# Nanobody variants against an archaeal WGR domain-containing protein

Target sequence: MKSSRKVGRRDEAMMNKKDEEMKKQVIFMYSTVHLLKKDKIRFYYALKGRDGKTGIVKRYQVEQLGRTVLFVEEKYAKEVHDFLNYWKCKYTTKEVFLKE

Starting nanobody, numbered sequentially along the chain: QVQLVETGGGLVQPGGSLRLSCTASGFPINKYVMNWVRQAPGKGLEWLSLISVKKNRMSYADSVKGRFTISRDNAKNTLYLQMNSLQPDDTAVYFCARFAMYDSDNDFNPFDHWGQGTQVTVSS

The predicted pose of the binder on its target:
């Protein structure tokens, strides 16, 4: 894992002042290839809801950026982790910074 | 046929700037989430930035935020990456890539099309 990068040359506290104005988001890239077709349907209904108001994308303001790509504020990332783990999906995550 | 062609790479001194272009053909670039990804020598792929379909929202990896700016010109069907304050560890092949909308047979790979890449070398 190459995520153990040192930050020794930078004062992280000083640099983080501007970074706190950019909202931290998490990108989830997941797979459902392990699911039977009937379970894929149940997965997508749990993800999006049948009426658009009961699925996790509405509940936690998750944006779907592609078929298997979810985008969510960091504060709701745990809920997406829990959802994907419940369905036993393999997935990767990437912390990103939204500029608005 | 969908095609992505990157241009604008080259050799630059530390602290310098480059602007990469990615011209798309076969699809309108504003209808897909478009990404920049790089691969340093001997390393894996590193995602850098995306621009969303709706709201023109732009997101960045920590390693490039504040230095790189993604944008697009829909009339030219072209994606851009403005890279400022370049350092030697920004040396890599830079790719533009498109998120898939319909790939049910390969769910784990979110990208369905890649450009050939353009080399950026940061060296004094």
């Amino acid at each position: 894992m190459k995520s153990s990068r040192k930050v020794g040359r930078r004062d992280e506290a000083m640099m983080n002042k501007k970074d706190e104005e950019m909202k931290k988001q998490v990108i989830f890239m997941y797979s459902t290839v392990h699911l039977l077709k009937k379970d894929k349907i149940r997965f997508y209904y749990a993800l999006k809801g049948r009426d658009g108001k009961t699925g996790i994308v509405k509940r936690y303001q998750v944006e779907q950026l592609g078929r298997t790509v979810l985008f969510v504020e960091e504060k709701y990332a745990k809920e997406v982790h829990d959802f994907l783990n419940y369905w036993k999906c393999k997935y990767t995550t990437k912390e990103v910074f939204l500029k608005e | 046929q969908v095609q992505l062609v990157e241009t604008g790479g080259g050799l630059v001194q530390p602290g310098g700037s480059l602007r990469l272009s990615c011209t798309a053909s076969g699809f309108p670039i504003n209808k897909y989430v478009m990404n920049w990804v790089r691969q340093a020598p001997g390393k894996g792929l590193e995602w850098l930035s995306l621009i969303s379909v709706k709201k023109n929202r732009m997101s960045y990896a920590d390693s490039v935020k504040g230095r790189f700016t993604i944008s697009r010109d829909n009339a030219k069907n072209t994606l851009y990456l403005q890279m400022n304050s370049l350092q030697p560890d920004d040396t890599a092949v830079y790719f533009c890539a498109r998120f898939a909308m319909y790939d049910s047979d390969n769910d784990f790979n979110p990208f369905d099309h890649w450009g050939q890449g353009t080399q950026v070398t940061v060296s004094s």

All structures and binding outcomes here are computational estimates, and none has been measured.

## R57I/D107Y

With R57I/D107Y, computed binding goes down, and the starting design remains the parent. In the binder's CDR2 loop, Arg57 forms a salt bridge with target Glu63, which Ile57 trades for contact with target Phe71. In CDR3, Tyr107 reaches target Tyr30, Lys90, Tyr91 and Thr92, but binder Phe108 loses its own contacts. Either swap could be responsible.

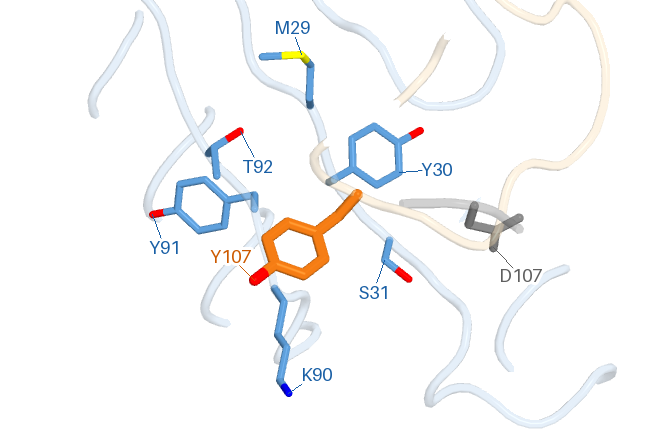
D107Y near target Tyr30, Ser31 and Lys90, with the old side chain gray, the new one orange and target residues blue. Dashes in these pictures mark polar contacts in a single prediction; the text counts only contacts that most of the models share.

## S59D/Y102F

S59D/Y102F sends computed binding down sharply. In the parent, Ser59 rests against target Phe71 and Val96, while Tyr102 grazes target Arg67. The candidate cannot be placed reliably, so its contacts are unknown. A charge beside that nonpolar patch is a plausible cost.

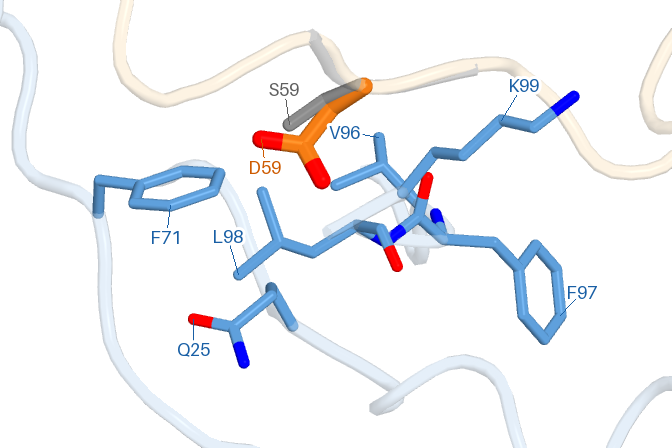
S59D, overlaid on the parent's pose, beside target Phe71, Val96 and Leu98.

## Y102V/D103W

Computed binding goes up with Y102V/D103W, and this candidate becomes the parent. Both original CDR3 residues only brush target Arg67. Trp103 does the same, but Val102 makes a backbone hydrogen bond to it, and binder Phe99 gains target Met29. The loop may settle more favorably, though neither swap is tested alone.

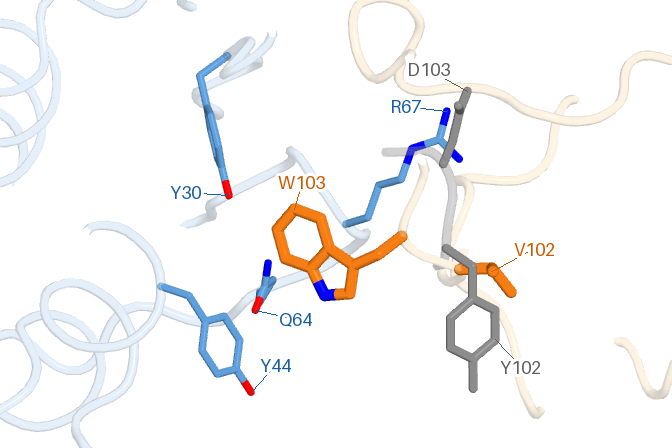
Y102V/D103W with target Tyr30, Tyr44, Gln64 and Arg67.

## M101S

The single swap M101S brings computed binding down. Binder Met101 lightly touches target Leu65, Gly66 and Arg67, whereas the shorter serine reaches only Arg67. Binder Phe99 also loses target Met29, so the cost may involve the seating of the surrounding loop.

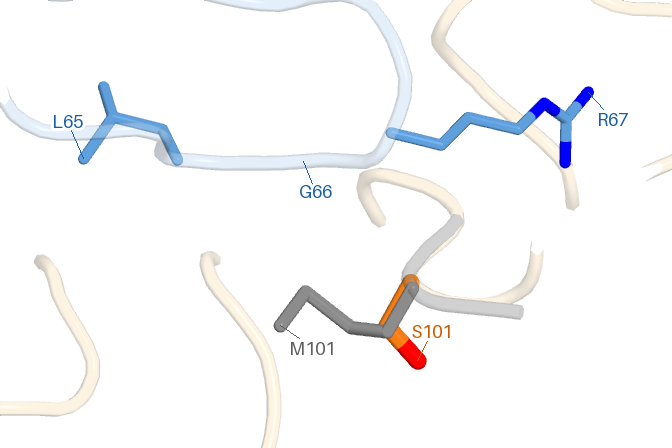
M101S beside target Leu65, Gly66 and Arg67.

## F99M/S104E

For F99M/S104E, computed binding goes far down. The parent's Phe99 lies against target Met29, Leu65 and Val69, while its Ser104 hardly meets target Arg67. No dependable pose emerges for the candidate. Removing an aromatic ring from a hydrophobic patch is a likely cause, but the new glutamate may contribute.

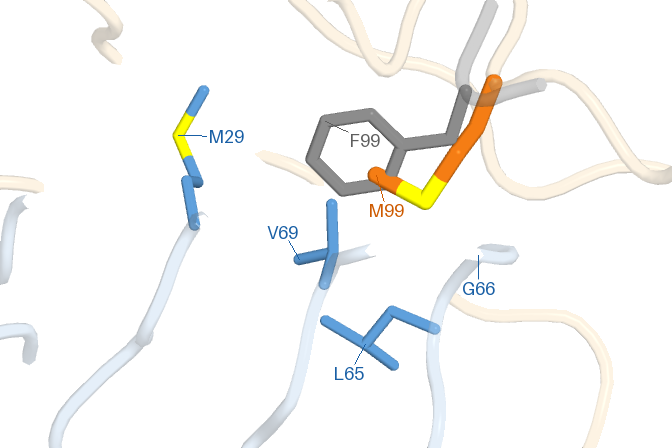
F99M among target Met29, Leu65 and Val69.

## D105G

Computed binding goes down with D105G. Binder Asp105 has only glancing contact with target Val33 and Lys40, and glycine keeps no consistent contact. Binder Ala100 also stops packing against target Arg67. Glycine may loosen CDR3, or the lost negative charge may matter near the lysine.

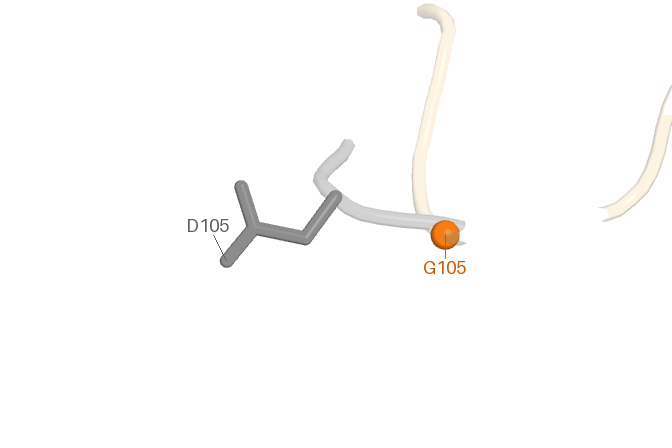
D105G, with no target residue near enough to be drawn.

## S104D/P110Y

S104D/P110Y moves computed binding down. Asp104 turns a faint contact with target Arg67 into a salt bridge, and Tyr110 adds target Thr68 and Val69 to the proline's contact with Met29. Binder Phe99, however, loses Met29. These mostly added contacts do not explain the decline, though proline's rigidity may help shape the loop.

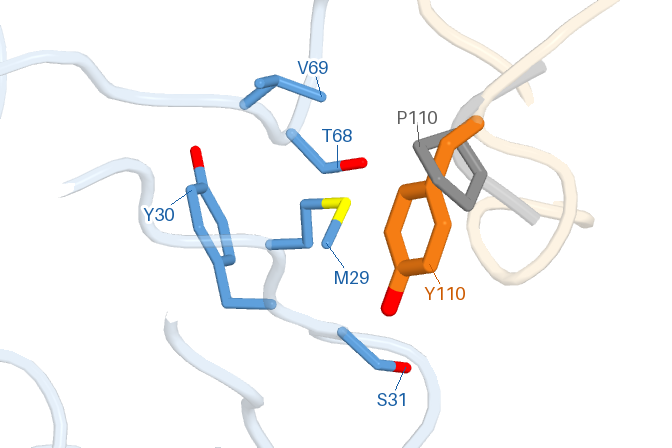
P110Y near target Met29, Thr68 and Val69.

## S59V

With S59V, computed binding goes up, and the swap is carried into the new parent. Like serine, binder Val59 sits against target Phe71 and Val96. Nearby, binder Arg57 gains Phe71, while binder Phe99 loses target Met29. Position 59 keeps the same partners, so the benefit probably comes from matching a nonpolar strand surface with a nonpolar side chain.

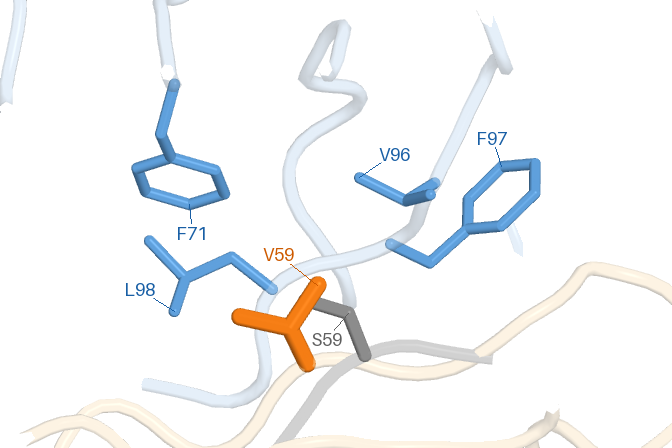
S59V facing target Phe71, Val96 and Leu98.

## M101D/F108Y

Computed binding goes down steeply for M101D/F108Y. Asp101 replaces methionine's light contacts with a salt bridge to target Arg67, while Tyr108 gives up phenylalanine's contact with target Tyr30 and only skims Lys90. The binder shifts, and its Met58 and Tyr60 lose their backbone hydrogen bonds to target Lys99 and Phe97. That loss plausibly outweighs the salt bridge and new CDR2 contacts with target Leu65.

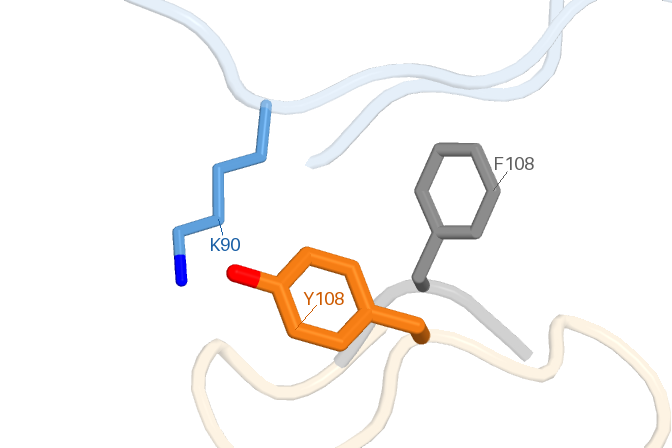
F108Y near target Lys90.

## S52D/M101D

S52D/M101D takes computed binding up, making this candidate the parent. Binder Ser52 only grazes target Glu63 and Leu65; Asp52 sits close to the like charge of Glu63, normally a penalty. Asp101 scarcely touches target Arg67.

Neither residue's own contacts explain the gain. The pose shifts, bringing binder Phe99 onto target Met29 and binder Val102 onto target Gln64 and Gly66, which may be the benefit. M101D thus appears in both a loss and a gain, so a paired result says little about one swap.

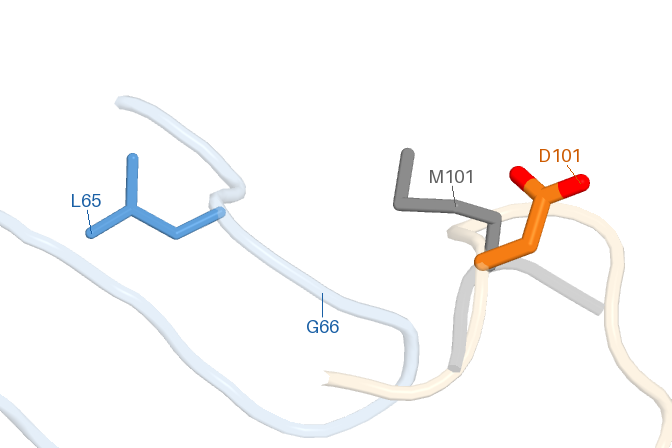
M101D beside target Leu65 and Gly66.

## V33L/D101W

With V33L/D101W, computed binding goes down by a large margin. In CDR1, Leu33 keeps valine's contact with target Leu65, while Trp101 leaves the edge of target Arg67 for Val69. The binder moves, losing the backbone hydrogen bond from its Ala100 to Arg67 and the packing of its Val102. The bulky ring may push CDR3 out of position.

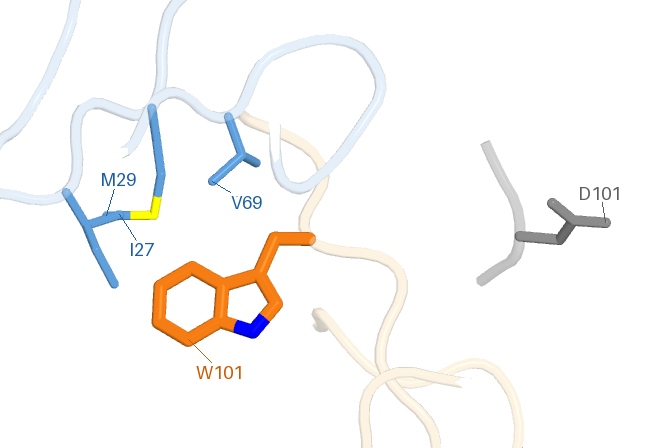
D101W with target Ile27, Met29 and Val69.

## N106V/F108N

Computed binding holds about level with N106V/F108N, and the parent is retained. Binder position 106 still brushes target Arg67 and Thr68, and position 108 still meets target Val33. Binder Val102 gains a backbone hydrogen bond to Arg67. Both sites seem tolerant, unless opposing effects cancel.

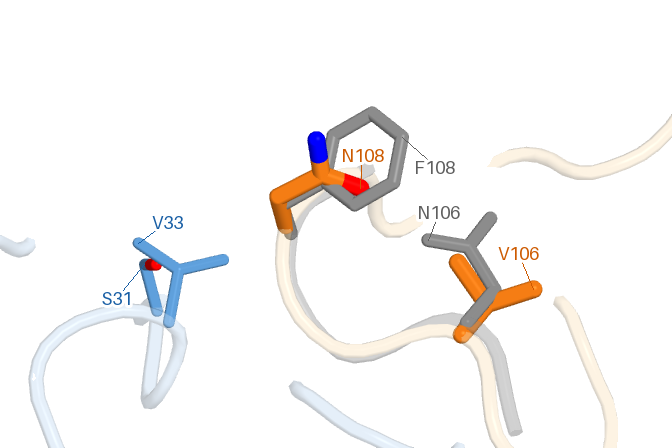
N106V/F108N near target Ser31 and Val33.

## M58V/S104Y

M58V/S104Y sends computed binding down. Val58 preserves the backbone hydrogen bond with target Lys99 and adds packing there. Tyr104 loses serine's hydrogen bond to target Arg67, and binder Asp107 loses its backbone bond to target Thr32 and its salt bridge to Lys40. The damage appears to lie in CDR3, although the swaps are not separated.

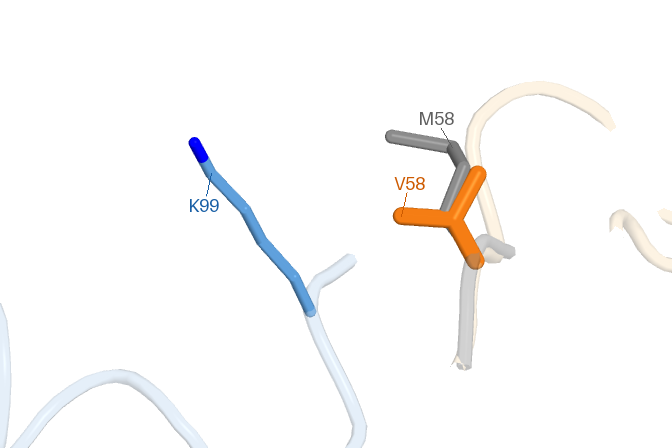
M58V beside target Lys99.

## F99L/A100V

Computed binding goes far down with F99L/A100V. Leu99 keeps target Leu65 and adds Gly66, but no longer reaches Met29 or Val69. Val100 retains alanine's backbone bond to target Arg67, yet binder Ser104 and Asp107 lose hydrogen bonds. Both candidates lacking Phe99 fare badly, suggesting that its broad ring matters, though each carries another swap.

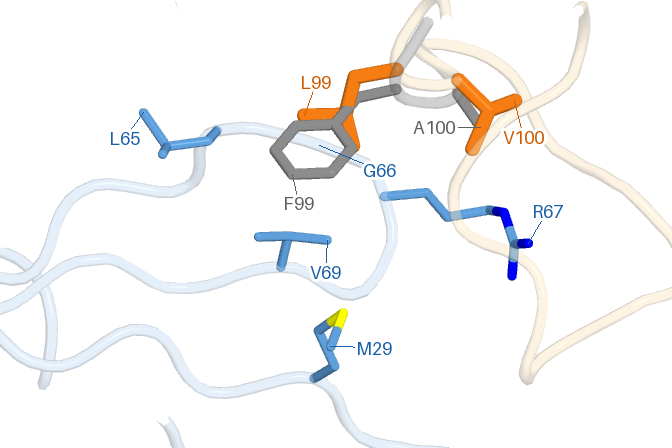
F99L/A100V among target Met29, Leu65, Arg67 and Val69.

## L50Y/N106D

L50Y/N106D drives computed binding down sharply. The parent's Leu50 lies against target Leu65, and its Asn106 only skirts target Arg67 and Thr68. The candidate's placement is too uncertain to read contacts from. Tyrosine may be too large for leucine's space, but an effect of Asp106 cannot be excluded.

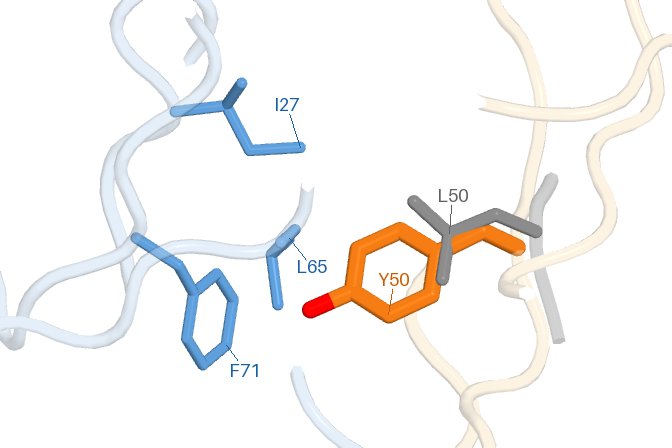
L50Y near target Ile27, Leu65 and Phe71.

## M58D

After M58D, computed binding is essentially unchanged, and the parent keeps methionine. Either residue makes the same backbone hydrogen bond with target Lys99. Because that bond uses only main-chain atoms, it can plausibly survive a large change in side-chain chemistry.

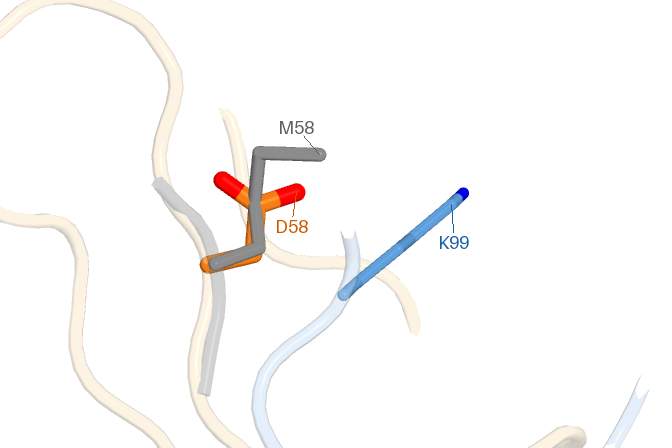
M58D beside target Lys99.

## D107H

Computed binding goes down with D107H. In this parent, Asp107 hydrogen-bonds to target Thr32 and forms a salt bridge with Lys40, which sits in a target helix. Histidine keeps only faint contacts with target Tyr30, Ser31, Val33 and Thr68. This isolated swap suggests that a small, negatively charged side chain suits the site.

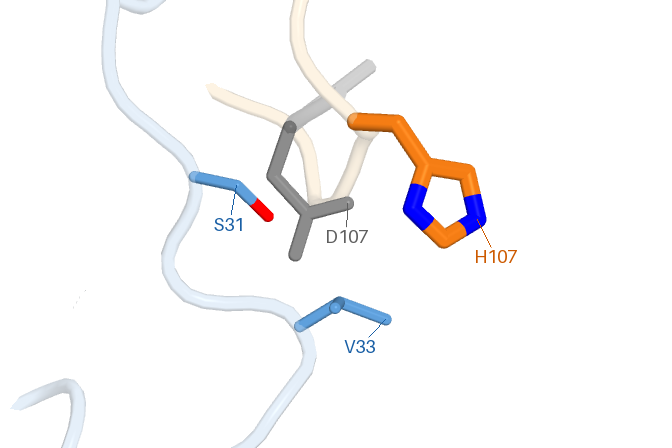
D107H near target Ser31 and Val33.

## R57I

On its own, R57I takes computed binding far down. Ile57 keeps target Leu98 and adds Phe71, but forfeits the salt bridge with target Glu63. Farther away, binder Ser104 and Asp107 lose hydrogen bonds. Extra nonpolar contact apparently cannot replace the charge pair, which may also offset the repulsion between binder Asp52 and Glu63.

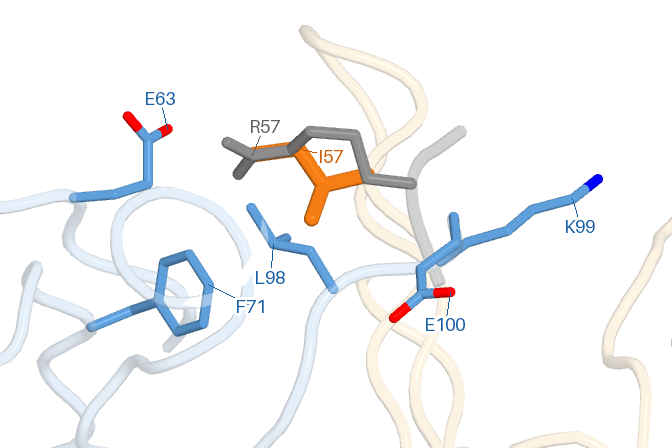
R57I with target Glu63, Phe71 and Leu98.

## V59L/D107Y

For V59L/D107Y, computed binding goes down heavily. Leu59 keeps valine's partners and also reaches target Ile27, while binder Leu50 loses target Leu65. Tyr107 retains the backbone bond to target Thr32, but merely rests against Lys40 where aspartate forms a salt bridge. Both the lost charge and crowding around position 59 could contribute.

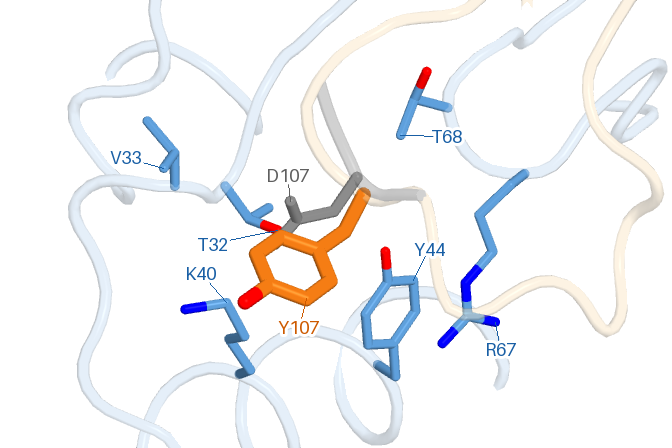
D107Y near target Thr32, Val33 and Lys40.

## The resulting design: S52D/S59V/M101D/Y102V/D103W

The best design of the series is the parent formed by adding Y102V/D103W, S59V and S52D/M101D. Its computed binding is far above that of the start, and its interface is predicted with confidence.

Final sequence: QVQLVETGGGLVQPGGSLRLSCTASGFPINKYVMNWVRQAPGKGLEWLSLIDVKKNRMVYADSVKGRFTISRDNAKNTLYLQMNSLQPDDTAVYFCARFADVWSDNDFNPFDHWGQGTQVTVSS

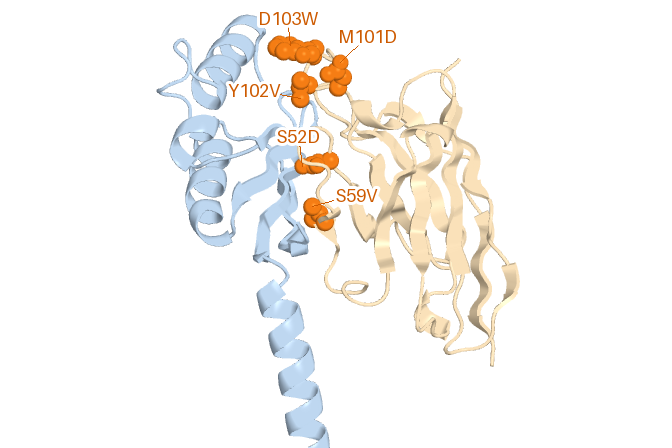
The whole complex, with the target pale blue, the binder pale orange and the side chains that differ from the start as orange spheres.

## What this target wants from a binder

The predictions favor nonpolar cover for the target's strands. Binder Phe99 spans target Met29, Leu65 and Val69, with binder Val33 and Leu50 also meeting Leu65. Binder Val59, preferred to serine in a direct comparison, covers target Phe71, Val96 and Leu98. Framework Trp47, never varied, lies against target Ile27, Lys94 and Val96.

They also favor a positive arginine at binder position 57 for target Glu63, and a negative aspartate at 107 for target Thr32 and Lys40. Single swaps support both choices. Backbone hydrogen bonds from binder Met58, Tyr60 and Ala100 to target Lys99, Phe97 and Arg67 appear to hold the alignment. Binder Asp52 with Asp101, and Val102 with Trp103, are supported only as pairs.

Binder positions 58, 106 and 108 seem to allow some variation. The predictions disfavor removing the salt bridge at 57 or 107 and placing glycine at 105. On the weaker evidence of paired swaps, they also disfavor replacing Phe99 or Pro110, putting a negative charge at 59, and adding large rings at 50, 101 or 104. New contacts seldom raise computed binding here when they come at the expense of the existing hydrogen bonds and charge pairs.